The starting design was a 70-residue minibinder directed against a VRR-NUC domain-containing protein from Burkholderiales. Every structure and effect described here was computed, and none rests on a binding measurement.

Target sequence: MRDVEHAMQAAFVRWTSVCRIPEIELSHAVPNGGQRSKATAGRLKAEGVKPGVPDWQWPVARGGYIGLAIEFKSPGEGPTKEQRDRINALQMAGWLAVLCWDWEAASRVVKGYAGMIKLEFS

Starting design: MAELELRFAPDTFVLSGKYNKPPSEEDKDEVIKKADEVAKEMEKKDYDYYDNIRKRGGKYYVDVFAVPKN

Predicted starting complex, target first:
Amino acid sequence: MRDVEHAMQAAFVRWTSVCRIPEIELSHAVPNGGQRSKATAGRLKAEGVKPGVPDWQWPVARGGYIGLAIEFKSPGEGPTKEQRDRINALQMAGWLAVLCWDWEAASRVVKGYAGMIKLEFS
Amino acid sequence: MAELELRFAPDTFVLSGKYNKPPSEEDKDEVIKKADEVAKEMEKKDYDYYDNIRKRGGKYYVDVFAVPKN
Repeated sequence: MRDVEHAMQAAFVRWTSVCRIPEIELSHAVPNGGQRSKATAGRLKAEGVKPGVPDWQWPVARGGYIGLAIEFKSPGEGPTKEQRDRINALQMAGWLAVLCWDWEAASRVVKGYAGMIKLEFS
Repeated sequence: MAELELRFAPDTFVLSGKYNKPPSEEDKDEVIKKADEVAKEMEKKDYDYYDNIRKRGGKYYVDVFAVPKN
């Protein structure tokens, strides 16, 4: 489970390094579940690490959204409560926040998001 | 605010449904179904759909972000 999500996200990040989409270098991963002990978890929490934050974020505005956030999931799995709550909060704050179950789907989301430039009007 | 927006990337669109109350899962499914109908009328491509909730001006929106699979 953890290995599948890691491999998926790693493949996606490798793709971002070669996709040549303008501003993709402003994207970043958010480490999830790197703690191995309660002492390590406490230190990270004191430093502001929060549960449920999407695995990958691109804080670049397109199509009326202020940023794109992607949570990677193993096939057949849905978000945890913390993930769902955080995703909903990001959406309410103006992010496009989504789940992806494979890295190719995530790459297509990024391409679609990147193409939503300056054409929306009220 | 259901609308079709022009894009530089091929065929991606957002369809939005507007609600006075927080949208239910059934409301999200309805907007997804309508987005699929739009996709079929346009190009008959296979799409992935990603629903998001947005709140603006006391109203709620279900935004369905539609991305072609190919």

The binder sat with its β-strands against a target surface built from helices, strands and loops. On the binder's fourth strand, Phe65 lay among the target's Leu96, Val109, Gly112, Tyr113 and Met116. Nearby, Val67 rested against the target's Arg108 and Val109, and Asp63 formed a hydrogen bond with the target's Tyr65.

On the binder's third strand, Asp48 made a salt bridge to the target's Arg108, and Tyr50 covered the target's Val98 and Val109. Binder Asn52 hydrogen-bonded to target Gln91 and touched Leu96. Binder Ile53 bonded to Gln91 through its backbone and, like Lys55, leaned on target Met92. From the binder's second strand, Thr12 met the target's Gly112.

Each step changed binder residues in the working design, the best one found up to that point, and was judged against it.

## Step 1: position 67

Aspartate in place of Val67 was predicted to destabilize the complex severely, and the starting design was kept. The valine had lain against the target's Arg108 and Val109, whereas the variant could not be placed reliably on the target. An acid might seem a natural partner for arginine, but this position probably needs to cover nonpolar atoms, where a carboxylate would pay heavily for shedding water.

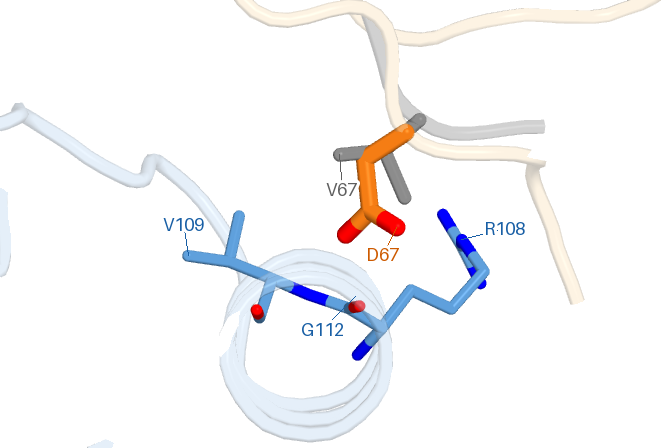
Aspartate in place of Val67 beside target Arg108, Val109 and Gly112, with the old side chain in gray, the new one in orange and target residues in blue. Dashes in these pictures mark polar contacts in a single prediction; the discussion ignores those that don't recur across predictions.

## Step 2: positions 50, 52 and 68

With glutamine in place of Tyr50, methionine in place of Asn52 and isoleucine in place of Pro68, computed binding went down sharply. No dependable binding arrangement emerged, and the changes were dropped. Glutamine lacks the ring that had covered the target's Val98 and Val109, and methionine cannot reproduce the amide's hydrogen bond to Gln91. Pro68 had only grazed target Arg108. The three effects could not be separated.

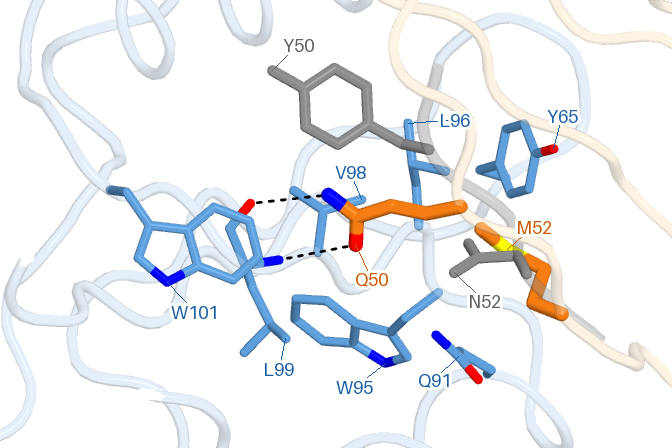
Glutamine in place of Tyr50 and methionine in place of Asn52, near target Gln91, Leu96 and Val98.

## Step 3: position 8

Lysine in place of Phe8 gave a better predicted binder, which became the working design. On the first strand, the phenylalanine had just brushed the target's Ile117. The lysine made no lasting target contact, and binder Phe65 lost its contact with target Tyr113. The contacts do not explain the gain, although a charged side chain may suit a largely exposed position better than an aromatic ring.

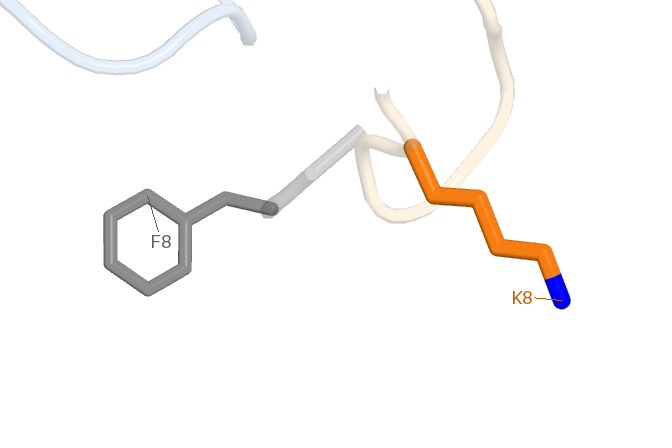
Lysine in place of Phe8, with no target residue near enough to be drawn.

## Step 4: positions 12 and 53

The predicted effect of valine in place of both Thr12 and Ile53 was negative, and neither change was retained. Val12 still met the target's Gly112, and binder Phe65 regained target Tyr113. Val53 kept the backbone hydrogen bond to Gln91 but, being one carbon shorter, no longer reached Met92. That lost nonpolar contact is a plausible cause, though position 12 may have contributed.

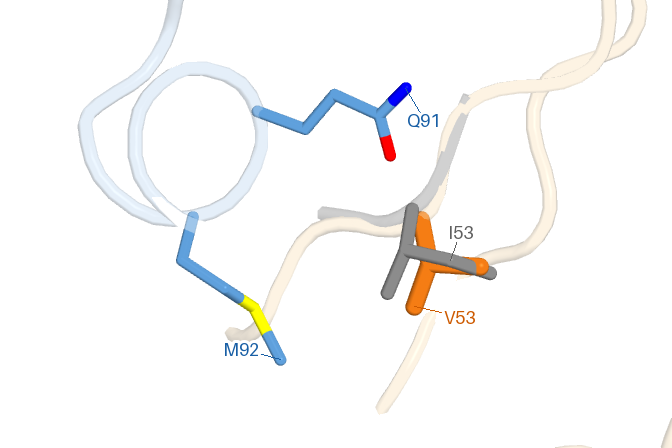
Valine in place of Ile53, with target Gln91 and Met92.

## Step 5: positions 12, 14 and 28

Valine in place of Thr12, threonine in place of Val14 and isoleucine in place of Lys28 were together predicted to be very damaging, and were discarded. Position 12 stayed against the target's Gly112, position 14 stayed in faint contact with its Tyr65 and Met116, and position 28, in the binder's helix, had no steady target partner before or after. These unchanged contacts leave the large loss unexplained.

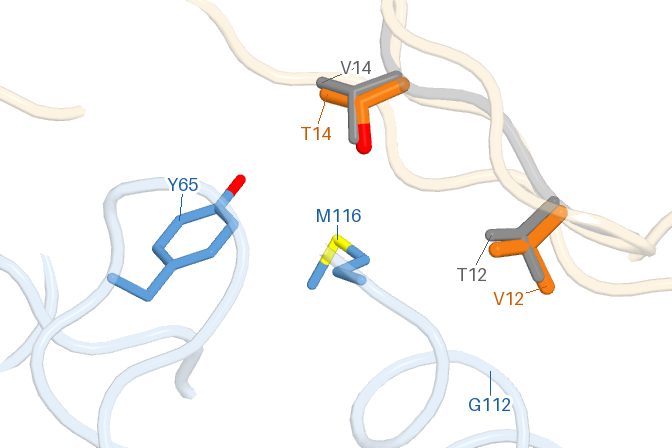
Valine in place of Thr12 and threonine in place of Val14, with target Tyr65, Gly112 and Met116.

## Step 6: position 12

Glutamine in place of Thr12 made a poorer predicted binder and was not adopted. The longer side chain kept the contact with target Gly112 and added hydrogen bonds to the backbone of Gly112 and Gly115. Meanwhile, binder Arg7 lost a hydrogen bond that it made in the working design to the backbone of target Gly63. The new bonds may have been too little to offset that loss and the cost of immobilizing a flexible side chain.

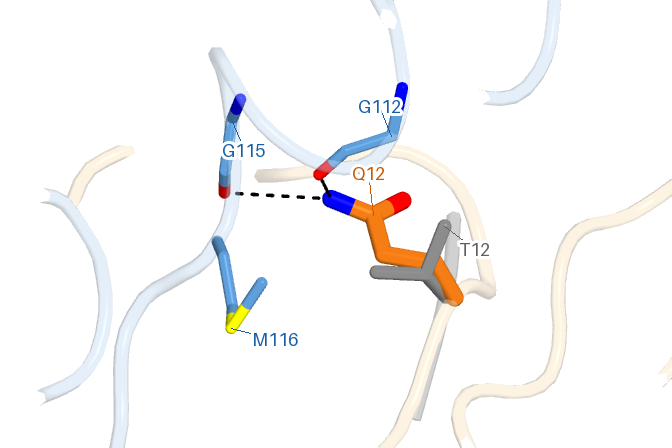
Glutamine in place of Thr12, with target Gly112, Gly115 and Met116.

## Step 7: positions 9, 53 and 60

Computed binding went down with lysine in place of Ala9, alanine in place of Ile53 and leucine in place of Tyr60, so the working design stood. Ala53 kept its backbone bond to target Gln91, but positions 53 and 60 both let go of Met92, and Lys9 lost the alanine's slight touch on Gly115. The binder shifted, bringing its Val14 onto target Met116 and its Phe65 onto Tyr113, while its Arg7 parted from Gly63. As in step 4, uncovering Met92 may have been costly, but no single change was isolated.

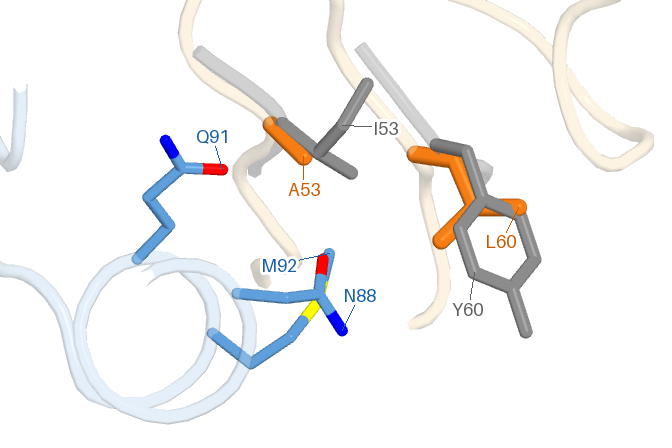
Alanine in place of Ile53 and leucine in place of Tyr60, with target Asn88, Gln91 and Met92.

## Step 8: position 67

Aspartate in place of Val67, now in the design carrying Lys8, had a strongly negative predicted effect and was rejected. The valine's contacts with target Arg108 and Val109 again gave way to a complex with no reliable geometry. The repeat supported the inference that a carboxylate is ill suited to this nonpolar contact.

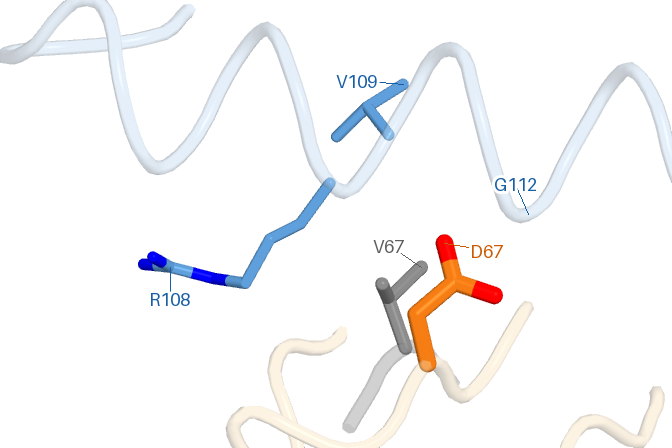
Aspartate in place of Val67, with target Arg108, Val109 and Gly112.

## Step 9: position 52

Serine in place of Asn52 was predicted to destabilize the complex, and the asparagine stayed. It had touched target Leu96 and hydrogen-bonded to Gln91 and to the backbone of Trp95 and Ala97. Serine merely rested against Gln91. The binder also lost the bonds from Ile53 to Gln91 and from Asp63 to target Tyr65, along with Val67's contact with Val109. Its Ala9 gained target Gly115 and Met116, and its Val14 gained Tyr65. Serine was probably too short to bridge the amide's partners.

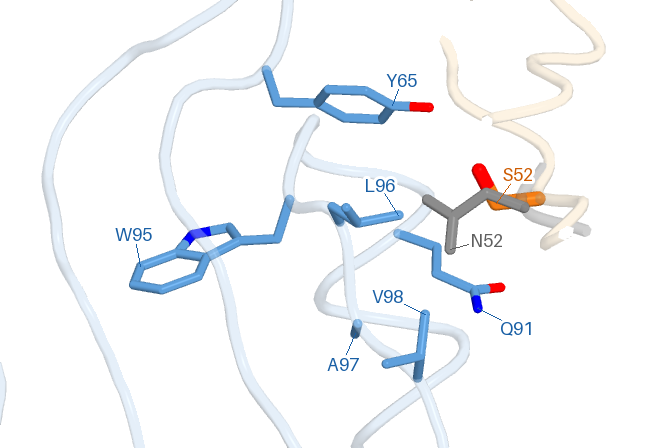
Serine in place of Asn52, with target Gln91, Trp95, Leu96 and Ala97.

## Step 10: position 50

Alanine in place of Tyr50 produced a much poorer predicted binder and was set aside. The ring had spanned the target's Val98 and Val109, and without it the binder found no convincing position. Because this change came alone, it pointed to the tyrosine as a main support of the interface, presumably through the nonpolar surface it buried.

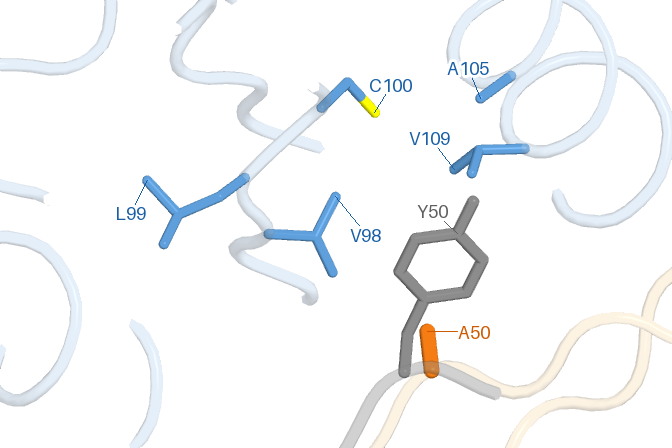
Alanine in place of Tyr50, with target Val98, Ala105 and Val109.

## Step 11: positions 7 and 63

Glutamine in place of Arg7, combined with threonine in place of Asp63, was predicted to be highly damaging and went no further. The arginine had bonded to the backbone of target Gly63, and the aspartate to target Tyr65. The variant's placement was too uncertain to assign contacts. Removing two charged hydrogen-bonding groups from the same target loop may have freed that edge of the interface, though their separate shares are unknown.

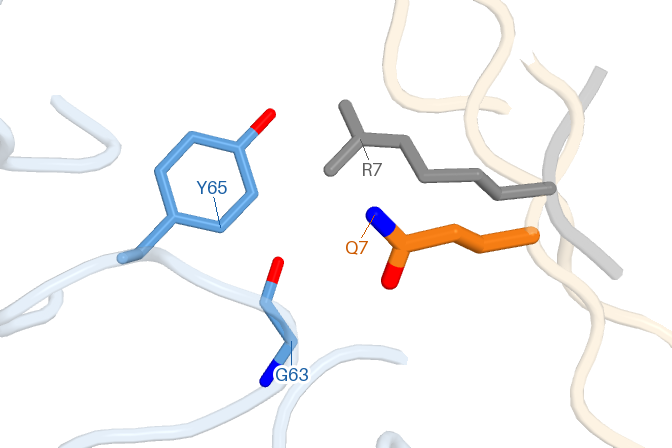
Glutamine in place of Arg7, with target Gly63 and Tyr65.

## Step 12: positions 56 and 69

Histidine in place of Arg56 and isoleucine in place of Lys69 were together predicted to be advantageous, and both entered the working design. Position 56 had no steady target contact in either form. In the terminal loop, Lys69 had made a backbone hydrogen bond to target Arg108, which Ile69 only skimmed, while binder Ala9 settled against target Met116. That new contact may have helped, as may removing a positive charge near Arg108, but neither change can be credited alone.

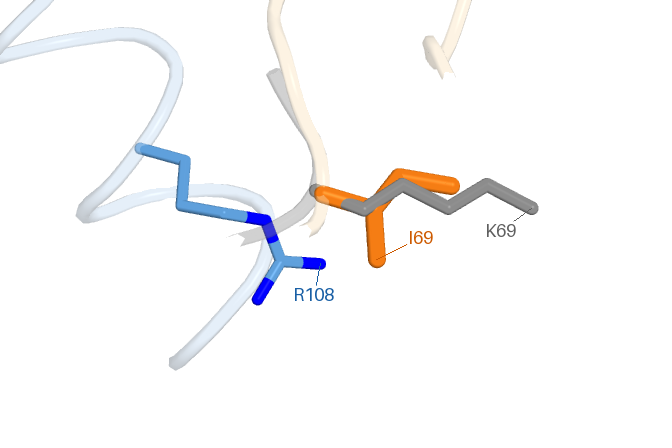
Isoleucine in place of Lys69, with target Arg108.

## Step 13: position 21

Arginine in place of Lys21 was predicted to be tolerated, with essentially no effect, and the working design kept its lysine. Neither side chain engaged the target steadily from this loop. A neutral result is what one would expect from exchanging two positive residues away from the interface.

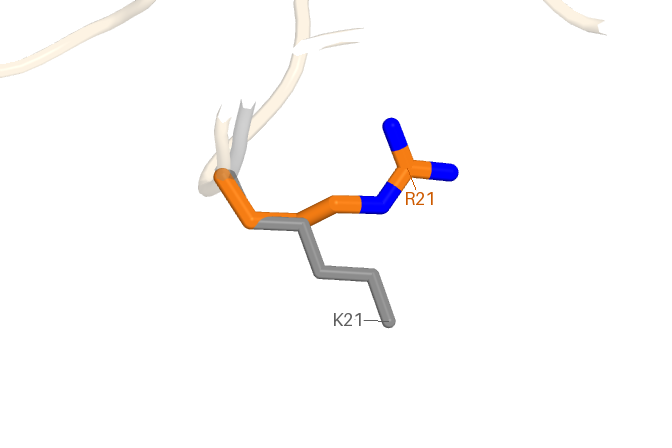
Arginine in place of Lys21, with no target residue within drawing range.

## Step 14: positions 54, 55 and 65

Methionine in place of both Arg54 and Lys55, with tryptophan in place of Phe65, sent computed binding steeply down, and the set was abandoned. Arg54 had hardly reached target Gln91, whereas Met54 lay against target Tyr65 and Gly94. Met55 still met Met92, and Trp65 kept the phenylalanine's partners while adding Tyr113. However, binder Ala9, Ile53 and Val67 lost target Met116, Met92 and Val109, respectively. The larger ring may have propped the surfaces apart, although the methionines could also have been responsible.

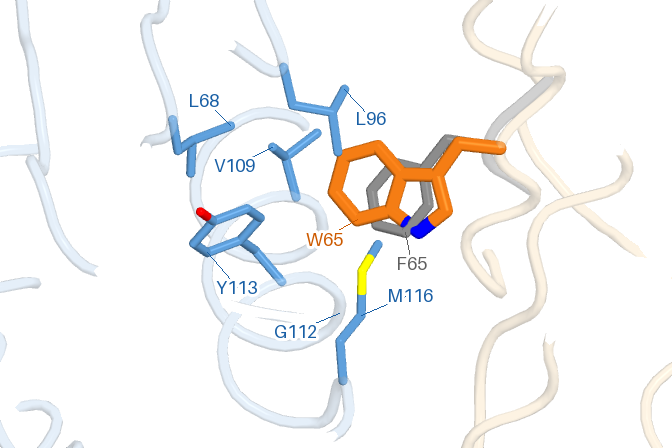
Tryptophan in place of Phe65, with target Leu96, Val109, Gly112, Tyr113 and Met116.

## Step 15: positions 52 and 69

Aspartate in place of Asn52 and valine in place of Ile69 were predicted to destabilize the complex greatly, and neither was kept. The variant had no trustworthy placement on the target. Ile69 had been marginal against target Arg108, whereas Asn52 had touched Leu96 and bonded to Gln91 and the Trp95 backbone. The aspartate is the likelier cause, since it matches asparagine's shape but adds a charge and cannot donate a side-chain hydrogen bond.

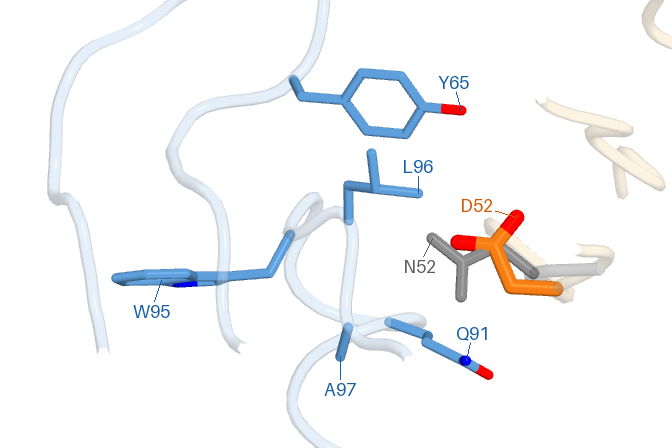
Aspartate in place of Asn52, with target Gln91, Trp95, Leu96 and Ala97.

## Step 16: position 9

For glycine in place of Ala9, the predicted effect was negative, so alanine remained. Its methyl group had rested on target Met116, and glycine made no persistent contact. Losing this small nonpolar contact probably mattered, and glycine may also have loosened the binder's first strand.

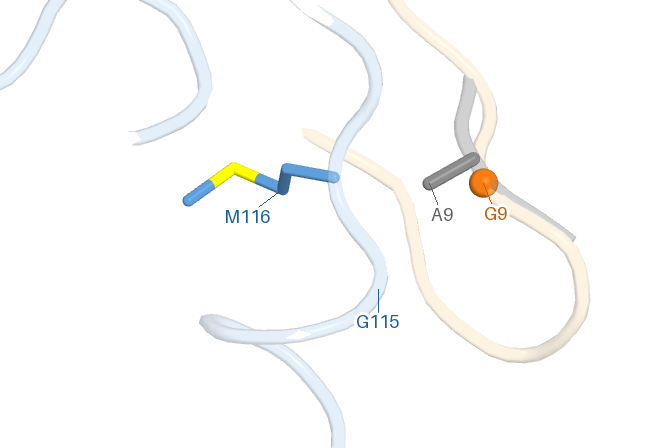
Glycine in place of Ala9, with target Gly115 and Met116.

## Step 17: positions 12, 51 and 54

Alanine in place of Thr12, leucine in place of Asp51 and lysine in place of Arg54 were predicted to stabilize the complex, and all three were carried forward. Ala12 stayed against target Gly112, and position 51 remained at the fringe of Gln91. Lys54 grazed target Gly64, Tyr65 and Met92 as well as Gln91. Binder Lys55 lost Met92, and Val67 lost Val109. The contacts offer no clear explanation, though a small side chain may fit well against the helix backbone left open by Gly112.

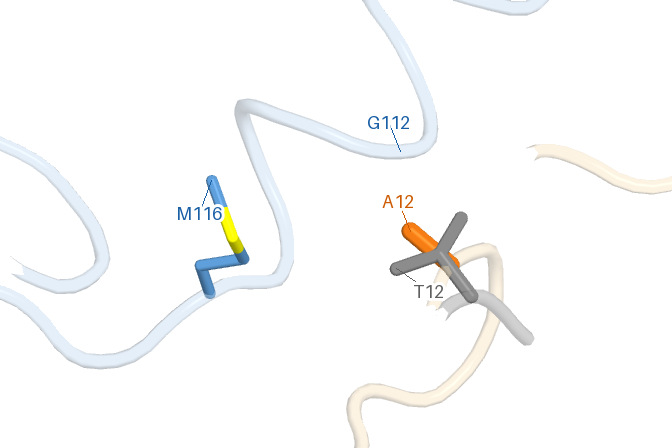
Alanine in place of Thr12, with target Gly112 and Met116.

## Step 18: positions 7 and 65

Valine in place of Arg7 and leucine in place of Phe65 yielded a far poorer predicted binder, leaving the working design unchanged. Val7 could not bond to target Gly63. Leu65 held only Leu96, giving up Val109, Gly112, Tyr113 and Met116. The binder moved, so that its Val14 met target Met116 and its Asp63 lay against Tyr65, while its Ile53 left Met92. Leucine probably underfilled the hydrophobic patch, but the missing arginine may have added to the loss.

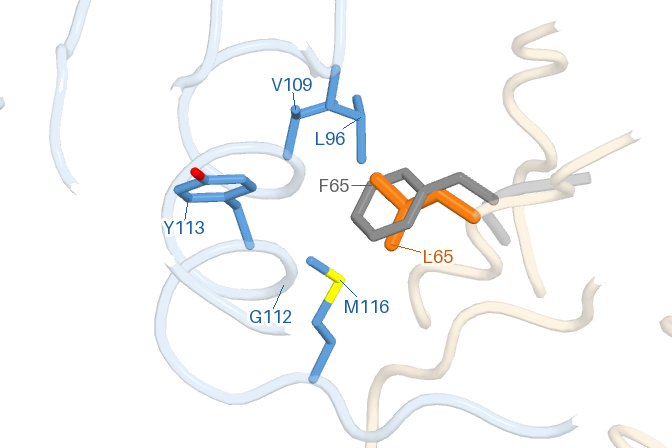
Leucine in place of Phe65, with target Leu96, Val109, Gly112, Tyr113 and Met116.

## Step 19: position 7

With leucine in place of Arg7, computed binding went down, and the arginine was retained. Its hydrogen bond to the backbone of target Gly63 disappeared, and the leucine found no stable partner. This suggests that the position benefits from a long hydrogen-bond donor. The loss was smaller than in steps 11 and 18, hinting that the changes at positions 63 and 65 had also counted there.

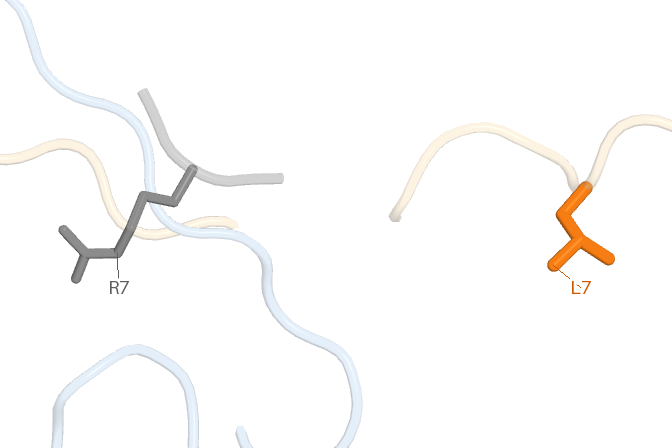
Leucine in place of Arg7, with no target residue close enough to appear.

## The final design

The best design overall came from step 17. It carried Lys8, Ala12, Leu51, Lys54, His56 and Ile69, and was a far better predicted binder than the starting design, with a confidently modelled interface.

Final design: MAELELRKAPDAFVLSGKYNKPPSEEDKDEVIKKADEVAKEMEKKDYDYYLNIKKHGGKYYVDVFAVPIN

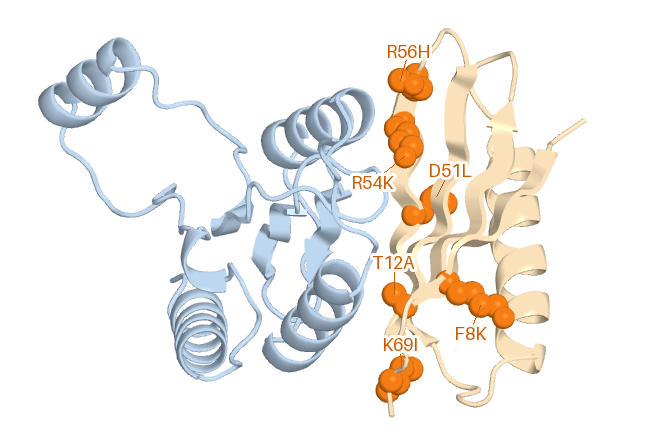
The whole final complex, with the target in pale blue, the binder in pale orange and side chains that differ from the start as orange spheres.

## What the target wants

The predictions favor a nonpolar center, with binder Tyr50 over the target's Val98 and Val109, Phe65 among its Leu96, Val109, Gly112, Tyr113 and Met116, and Val67 against its Arg108. Alanine at position 50 and aspartate at position 67 were each predicted to be severely damaging. Both a larger and a smaller residue at position 65 fared badly, though only in combination with other changes.

Around that center, the predictions favor particular polar partners. Binder Asn52 supplied a neutral amide for target Gln91 and the nearby backbone, and Arg7 reached the Gly63 backbone. Binder Asp63 bonded to target Tyr65, and Asp48 paired with Arg108, although neither acid was tested alone. The favored designs also kept Ile53 and Tyr60 against target Met92, and ended with small side chains at positions 9 and 12, facing Met116 and Gly112.

The changes to avoid, on this computed evidence, are those that strip the aromatic cover, put an acid at position 67, replace the amide at position 52, shorten the side chains around Met92 or trade Arg7 for a nonpolar residue. Additional contacts did not by themselves improve predicted binding. The gains came from changes at or beyond the edge of the interface that left its central residues in place.